A helical leucine, flanked by a short loop and a beta strand, marked the binding site on the target, a DUF2007 domain-containing protein from Hyphomicrobiales.

Target: MPQPHRVAVAYFQSRAEADEAWILLVSQGVDVAAMRIEPASAYGASACQLTLMLPTESERRLLDILLTSPAIRLDIHDARDWLDGG

Starting nanobody: QVQLQESGGGLVQAGGSLRLSCAASGNTLDILRRGWYRQAPGKEREFVASINRVGYTRYADSVKGRFTISRDNAKNTVYLQMNSLKPEDTAVYYCAVPNVVYKGSGDPSDYWGQGTQVTVSS

Here is the predicted structure of the unmutated complex.
Amino acid sequence: MPQPHRVAVAYFQSRAEADEAWILLVSQGVDVAAMRIEPASAYGASACQLTLMLPTESERRLLDILLTSPAIRLDIHDARDWLDGG
Amino acid sequence: QVQLQESGGGLVQAGGSLRLSCAASGNTLDILRRGWYRQAPGKEREFVASINRVGYTRYADSVKGRFTISRDNAKNTVYLQMNSLKPEDTAVYYCAVPNVVYKGSGDPSDYWGQGTQVTVSS
Repeated sequence: MPQPHRVAVAYFQSRAEADEAWILLVSQGVDVAAMRIEPASAYGASACQLTLMLPTESERRLLDILLTSPAIRLDIHDARDWLDGG
Repeated sequence: QVQLQESGGGLVQAGGSLRLSCAASGNTLDILRRGWYRQAPGKEREFVASINRVGYTRYADSVKGRFTISRDNAKNTVYLQMNSLKPEDTAVYYCAVPNVVYKGSGDPSDYWGQGTQVTVSS
């Protein structure tokens, strides 16, 4: 099933750090439509968040990629809760 | 579930060095960063240093240039090398790991070791 089970939100101190993670994820075959970068000013003036849809079949692999990134925090949400505004 | 075992504390003269170790066991797949904190008597716990799985490091200003955090992936262990120790470094040092936060799970976001005493005599 290609439907996402969860959503990862990784927080970075800068856009450059988030871009680094983005580039790595694209190189690993992640569709750009499954992820986005947005400001995360609650974590610092230059802070950014990267949101990534996690299909069940690739969830562990994608989490391991994010765990190698310069992220300062990594939150995992149930996809139902996230899409409903969570 | 993550268990943390700290070691390496002790008594040392000012100007001396100590190396702290923190071995992690259990489900370590979700560890984002590993860090050291310290608490002196009558003070709040303060951040000392942290490192992620590929070596990105952060340090408190009070320890920059004197302390070095490092990791040994084969042993699932992080180290804090403390050089040029001062009496004000006297504290209980705690290893801590902020983990991946699963929203709605109720699981803790941080795991802490038991602490190891470092005493620096003048």

Numbering ran sequentially along each chain, without an antibody scheme. The binder's CDR1 and CDR2 met that leucine, target L67, and the loop after it, while CDR3 paired with the target strand at L74 and I76. Below, changed residues always belong to the binder and their partners to the target. All structures and effects were computed, and none was confirmed by experiment.

N52->T + R53->W altered CDR2, where N52 hydrogen-bonded to the target's S69 backbone and R53 rested against L67 and T68. This mutant was predicted to bind more weakly than the starting design, which remained the current lead. It had no reliable pose. Threonine may have fallen short of the backbone, or tryptophan fitted poorly.

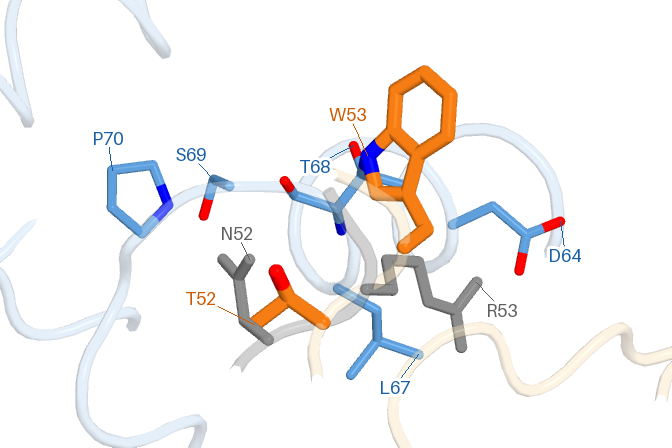
N52->T + R53->W near target L67, T68 and S69, with old side chains gray, new ones orange and target residues blue. Here and below, any dashes link polar atoms that lie close in one sampled model; some don't hold up in repeat predictions, and the text doesn't count them.

In L32->I + R33->L + Y102->F, L32 had nestled among target L67, A71, I72 and R73, R33 had grazed A71, and Y102 had lain against R6 and I76. Predicted binding deteriorated. The mutant's placement was uncertain, and no one change could be blamed.

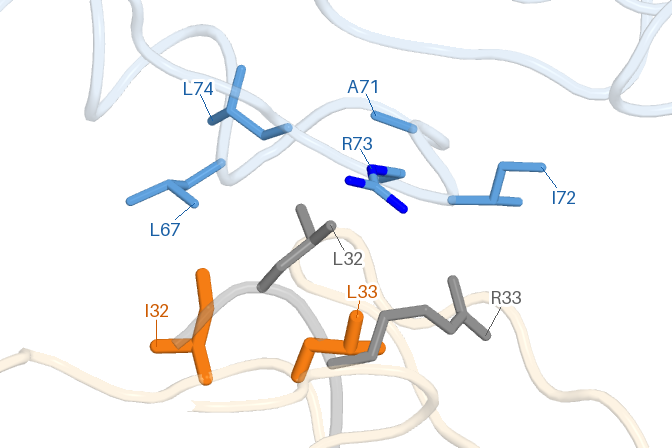
L32->I + R33->L laid onto the earlier pose, near target L67, A71 and I72.

L32->G + R58->T removed the same CDR1 leucine and a CDR2 arginine that brushed target Q13 and I72. The pair was computed to be unfavorable. No clear pose emerged, but glycine would presumably leave the leucine's nonpolar contact unfilled.

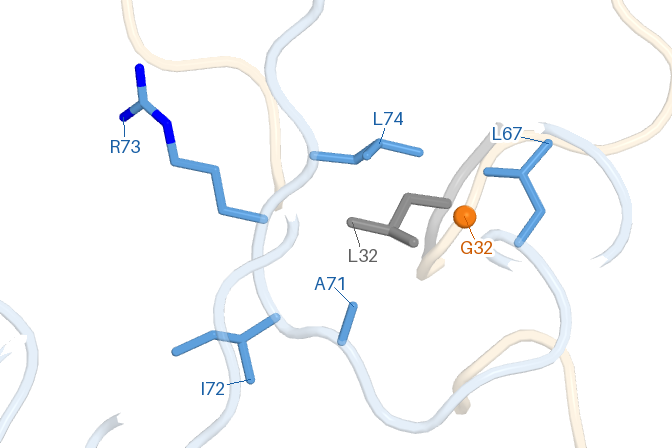
L32->G laid onto the earlier pose, near target L67, A71 and I72.

L32->W + Y56->K enlarged the residue beside target L67 and replaced a CDR2 tyrosine that hydrogen-bonded to E20 and leaned on P70. This binder was expected to hold less tightly. Its contacts were unresolved. Tryptophan may have been too bulky, and lysine lacked a ring to set against proline.

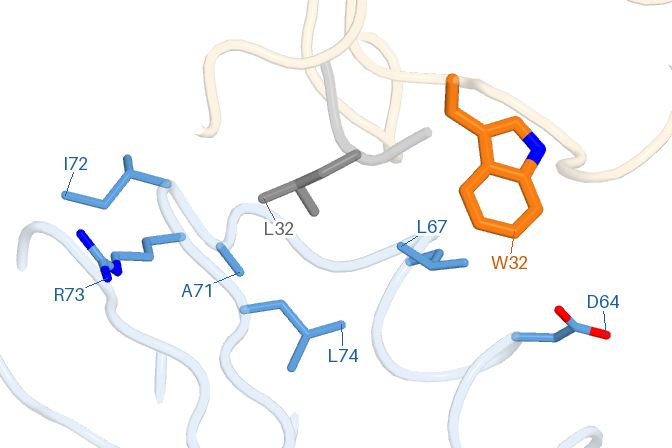
L32->W laid onto the earlier pose, near target L67, I72 and L74.

L29->F changed a CDR1 residue that only skimmed target R60 and L67. The model expected binding to hold about level, and the lead was unchanged. The pose was doubtful, though so peripheral a position plausibly had room for a ring.

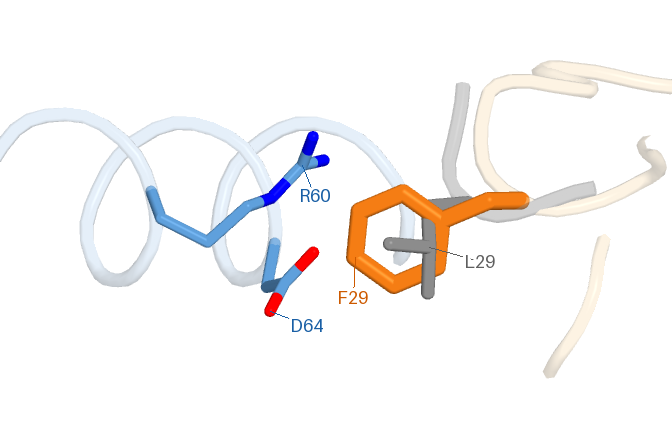
L29->F near target R60 and D64.

Y102->V took away the CDR3 ring lying on target R6 and I76. It was likely a setback for predicted binding. No dependable pose resulted, but valine probably covered less of the long arginine and its nonpolar neighbor.

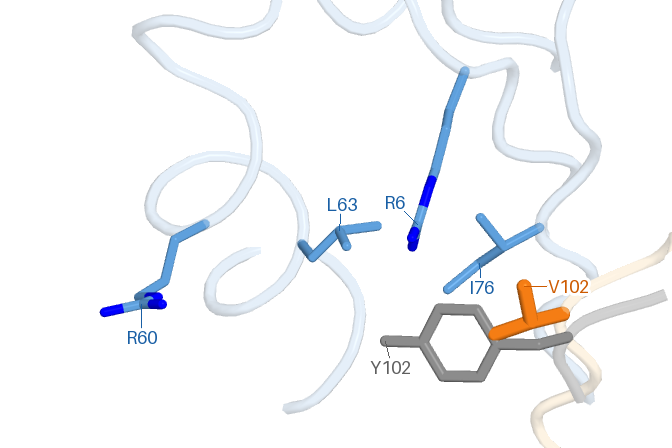
Y102->V near target R6 and I76.

R33->W replaced the CDR1 arginine that grazed target A71. The modelled interaction was weaker than the lead's. The mutant could not be placed with confidence; a large, rigid side chain may have suited this loop poorly.

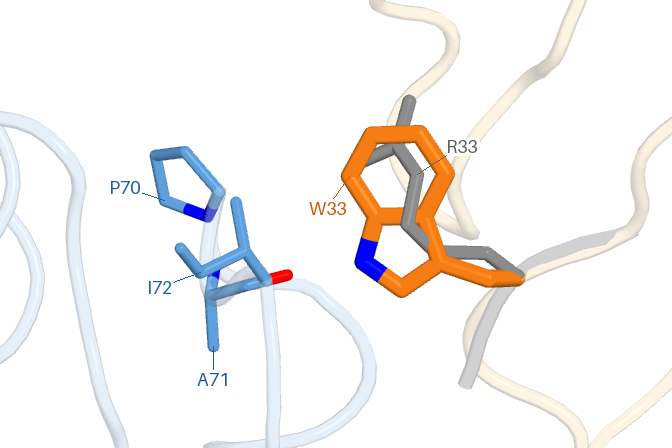
R33->W laid onto the earlier pose, near target P70, A71 and I72.

L29->I + L32->S + R53->K changed three residues around target L67, which L29 had brushed and the other two had pressed against. Computed binding worsened, and the geometry was uncertain. A small polar serine seemed ill matched to the leucine's nonpolar surroundings, although it was not tested alone.

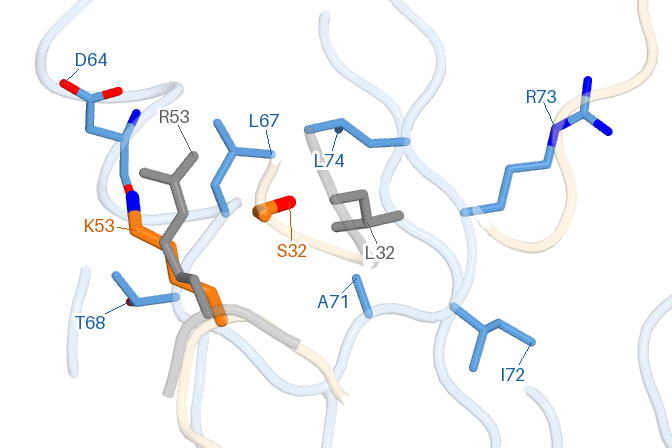
L32->S + R53->K laid onto the earlier pose, near target L67, T68 and I72.

I31->V + V101->T involved a CDR1 residue just touching target L67 and a CDR3 residue whose backbone hydrogen-bonded to L74 and I76. The prediction was favorable, and this mutant became the current lead. V31 still brushed L67, while T101 kept the backbone bonds and also packed against D75. Threonine retains valine's strand-friendly branching and may be a better neighbor for aspartate, but the two changes were not separated.

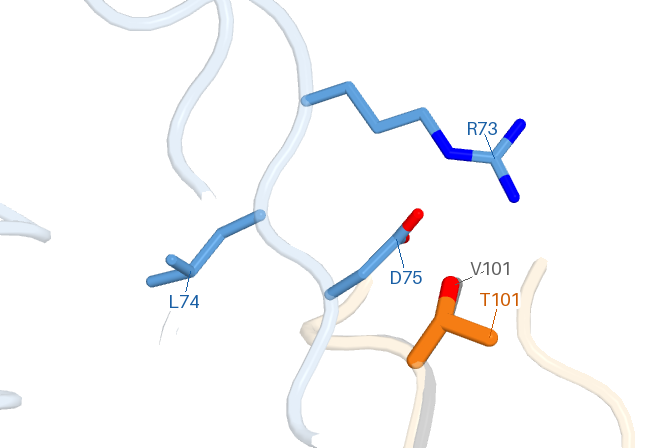
V101->T beside target R73, L74 and D75.

N52->Q + T101->W + K103->R touched both the loop and strand contacts. N52 now bonded to the target backbone at T68 and S69, and T101 paired with the strand. K103 formed a salt bridge with D75, bonded backbone to backbone with I76 and lay against H77, close to the like-charged R73. The mutant was predicted to bind far less tightly. It lacked a credible pose, perhaps because larger side chains disturbed closely spaced polar contacts.

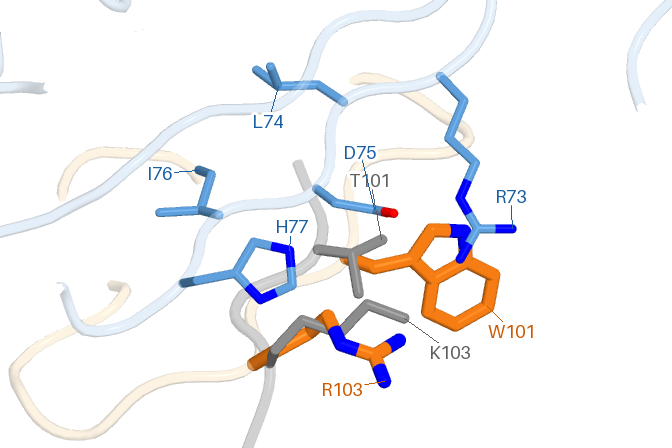
T101->W + K103->R along the target strand from R73 to H77.

L32->I + R53->M replaced two residues resting on target L67, with R53 also on T68. Binding was expected to fall sharply. Without a settled pose the cause was unclear, but offering nonpolar side chains was evidently not enough.

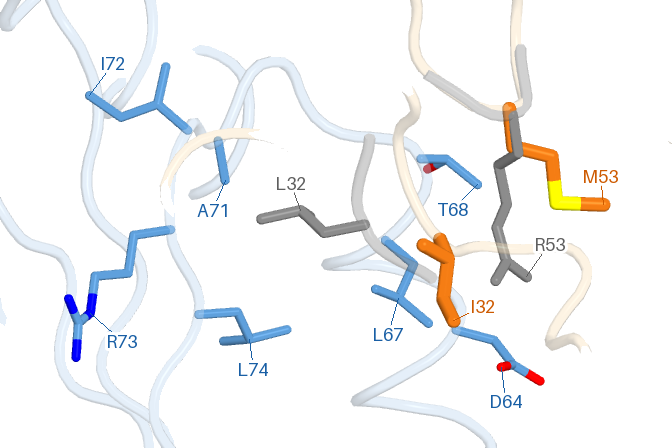
L32->I + R53->M laid onto the earlier pose, near target L67, T68 and I72.

R53->A + Y56->P + V100->Y changed residues packed against target L67 and T68, S69 and P70, and L74 and I76, respectively; Y56 also bonded to E20. The model rated this a major setback and found no convincing pose. Lost CDR2 packing, a proline-constrained backbone or crowding at position 100 could each have contributed.

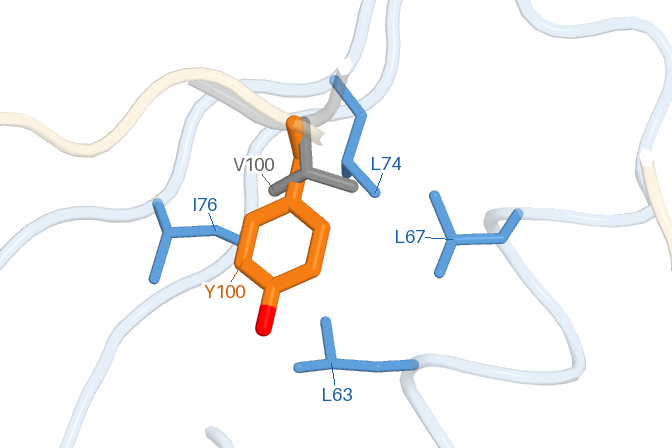
V100->Y near target L63, L67, L74 and I76.

R58->N + T101->P altered the strand-pairing threonine and an arginine that, in the current lead, hydrogen-bonded to target Q13 and packed on it and I72. The computed interaction was much weaker, with an unreliable pose. Proline has no backbone NH and probably disrupted strand pairing, while asparagine lacked arginine's reach.

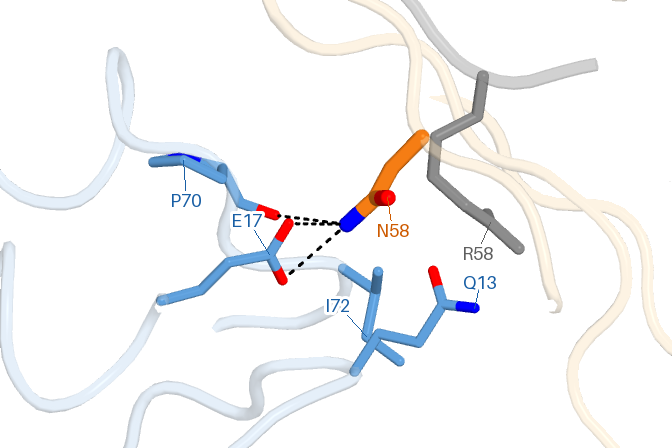
R58->N near target Q13, E17 and I72.

In R33->Q + V100->I + P108->E, R33 had skimmed target P70, A71 and I72, V100 had packed on L74 and I76, and P108 in CDR3 had no lasting contact. Predicted binding improved greatly, making this the current lead. Q33 hydrogen-bonded to the A71 backbone, and I100 reached L63 and L67 while keeping L74 and I76. E108 made no steady contact, and binder Y56 lost its packing on S69. Better filling between helix and strand and the new polar bond were plausible reasons, though neither was isolated.

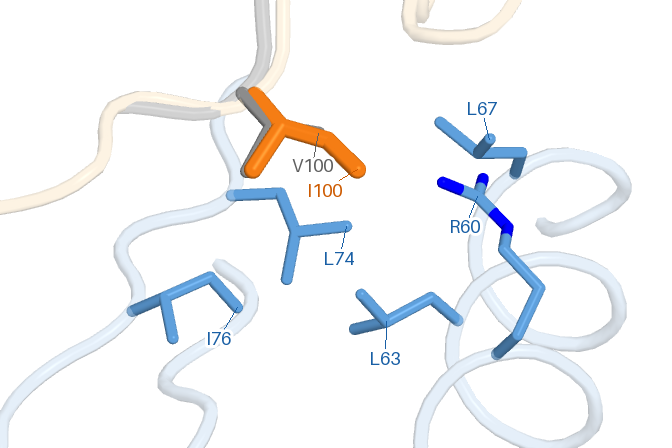
V100->I among target L63, L67, L74 and I76.

N52->Y + V54->L + Y102->F replaced the asparagine bonded to the target's T68 and S69 backbone, a CDR2 valine on T68, and the tyrosine on R6 and I76. The set was modelled as strongly unfavorable. Its pose was indeterminate, so the cost of removing Y102's hydroxyl could not be told apart from that of enlarging the CDR2 residues.

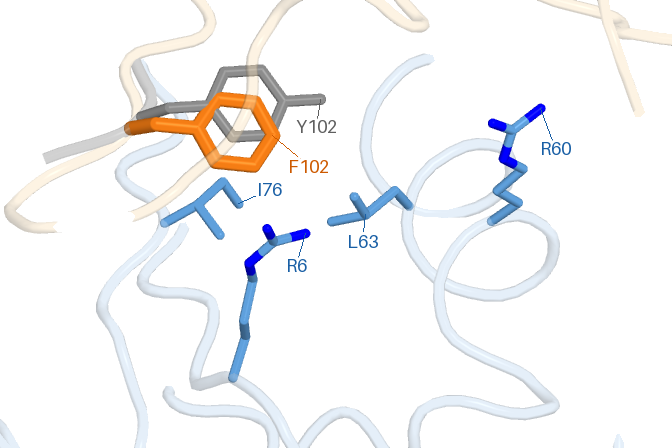
Y102->F near target R6 and I76.

N52->L changed only the asparagine bonded to the target's T68 and S69 backbone. This binder was expected to hold far less tightly, and no trustworthy pose was found. Leucine is similar in size but has no side-chain hydrogen-bonding group, suggesting that the precisely placed amide mattered.

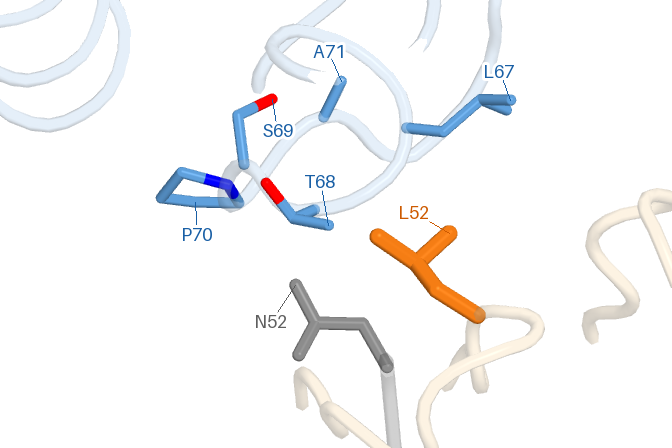
N52->L near target T68, S69 and P70.

Y56->L + R58->A removed a ring resting on target P70 and an arginine whose contacts had grown. In the current lead, R58 formed a salt bridge with E17, hydrogen-bonded to Q13 and the P70 backbone, and packed on Q13 and I72. The model expected binding to drop steeply. The new arrangement was uncertain, but alanine could not have supplied those polar bonds, and Y56 may also have been missed.

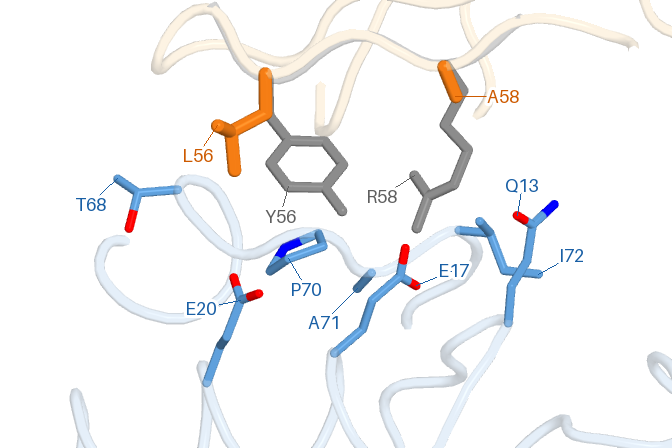
Y56->L + R58->A laid onto the earlier pose, near target Q13, E17 and P70.

V54->A + Y102->K trimmed the valine on target T68 and replaced the ring on R6 and I76. It was likely a severe setback for predicted binding. No firm pose emerged. Both changes may have cost packing, and lysine would have brought positive charge toward R6.

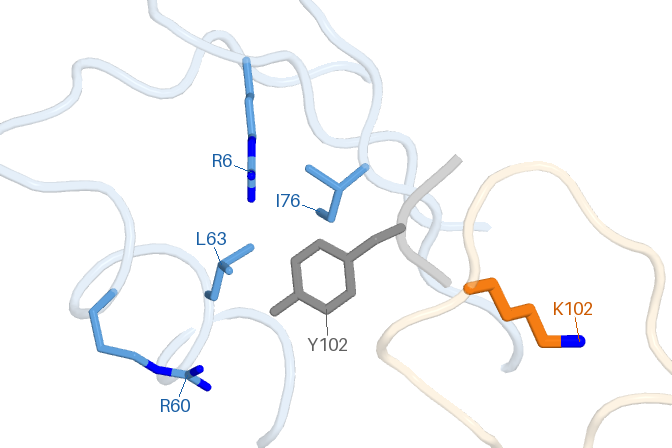
Y102->K laid onto the earlier pose, near target R6, R60 and I76.

P98->K changed a CDR3 residue with no persistent target contact. The predicted interaction was stronger, and the mutant became the current lead. K98 made no steady contact either, so the interface did not explain the gain. Removing proline may have let the loop settle differently.

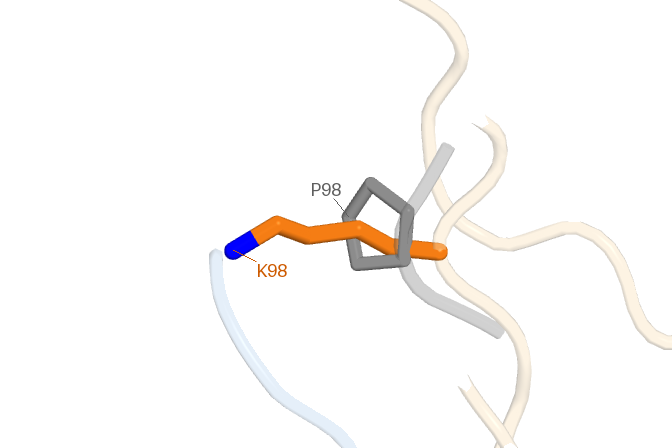
P98->K, with no target residue close enough to be drawn.

That lead was the best design overall, carrying I31->V + R33->Q + P98->K + V100->I + V101->T + P108->E. It had a confidently modelled interface and was predicted to bind far better than the start.

Final nanobody: QVQLQESGGGLVQAGGSLRLSCAASGNTLDVLQRGWYRQAPGKEREFVASINRVGYTRYADSVKGRFTISRDNAKNTVYLQMNSLKPEDTAVYYCAVKNITYKGSGDESDYWGQGTQVTVSS

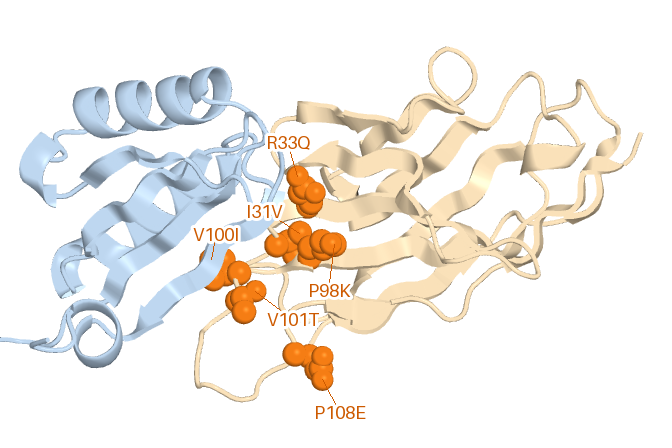
The final complex, with the target pale blue, the binder pale orange and side chains that differ from the start as orange spheres.

The predictions favored well-fitted aliphatic side chains around target L67: binder L32 against A71 through R73, and I100 between L63, L67, L74 and I76. Along the target strand they favored backbone pairing through binder T101 and K103, with K103's charge meeting D75 and the Y102 ring covering R6 and I76.

At the target loop, the favored design offered amides to the backbone, from binder N52 to T68 and S69 and from Q33 to A71. Binder R53, V54 and Y56 supplied packing, R58 reached target Q13 and E17, and D30, never varied, formed a salt bridge with target R60.

Single changes argued against leucine at binder position 52, valine at 102 and tryptophan at 33. Less directly, because they came with other changes, the predictions also discouraged replacing L32 or R53, shortening R58, placing aromatics at 100 or 101, putting proline in the paired strand, and setting lysine beside target R6.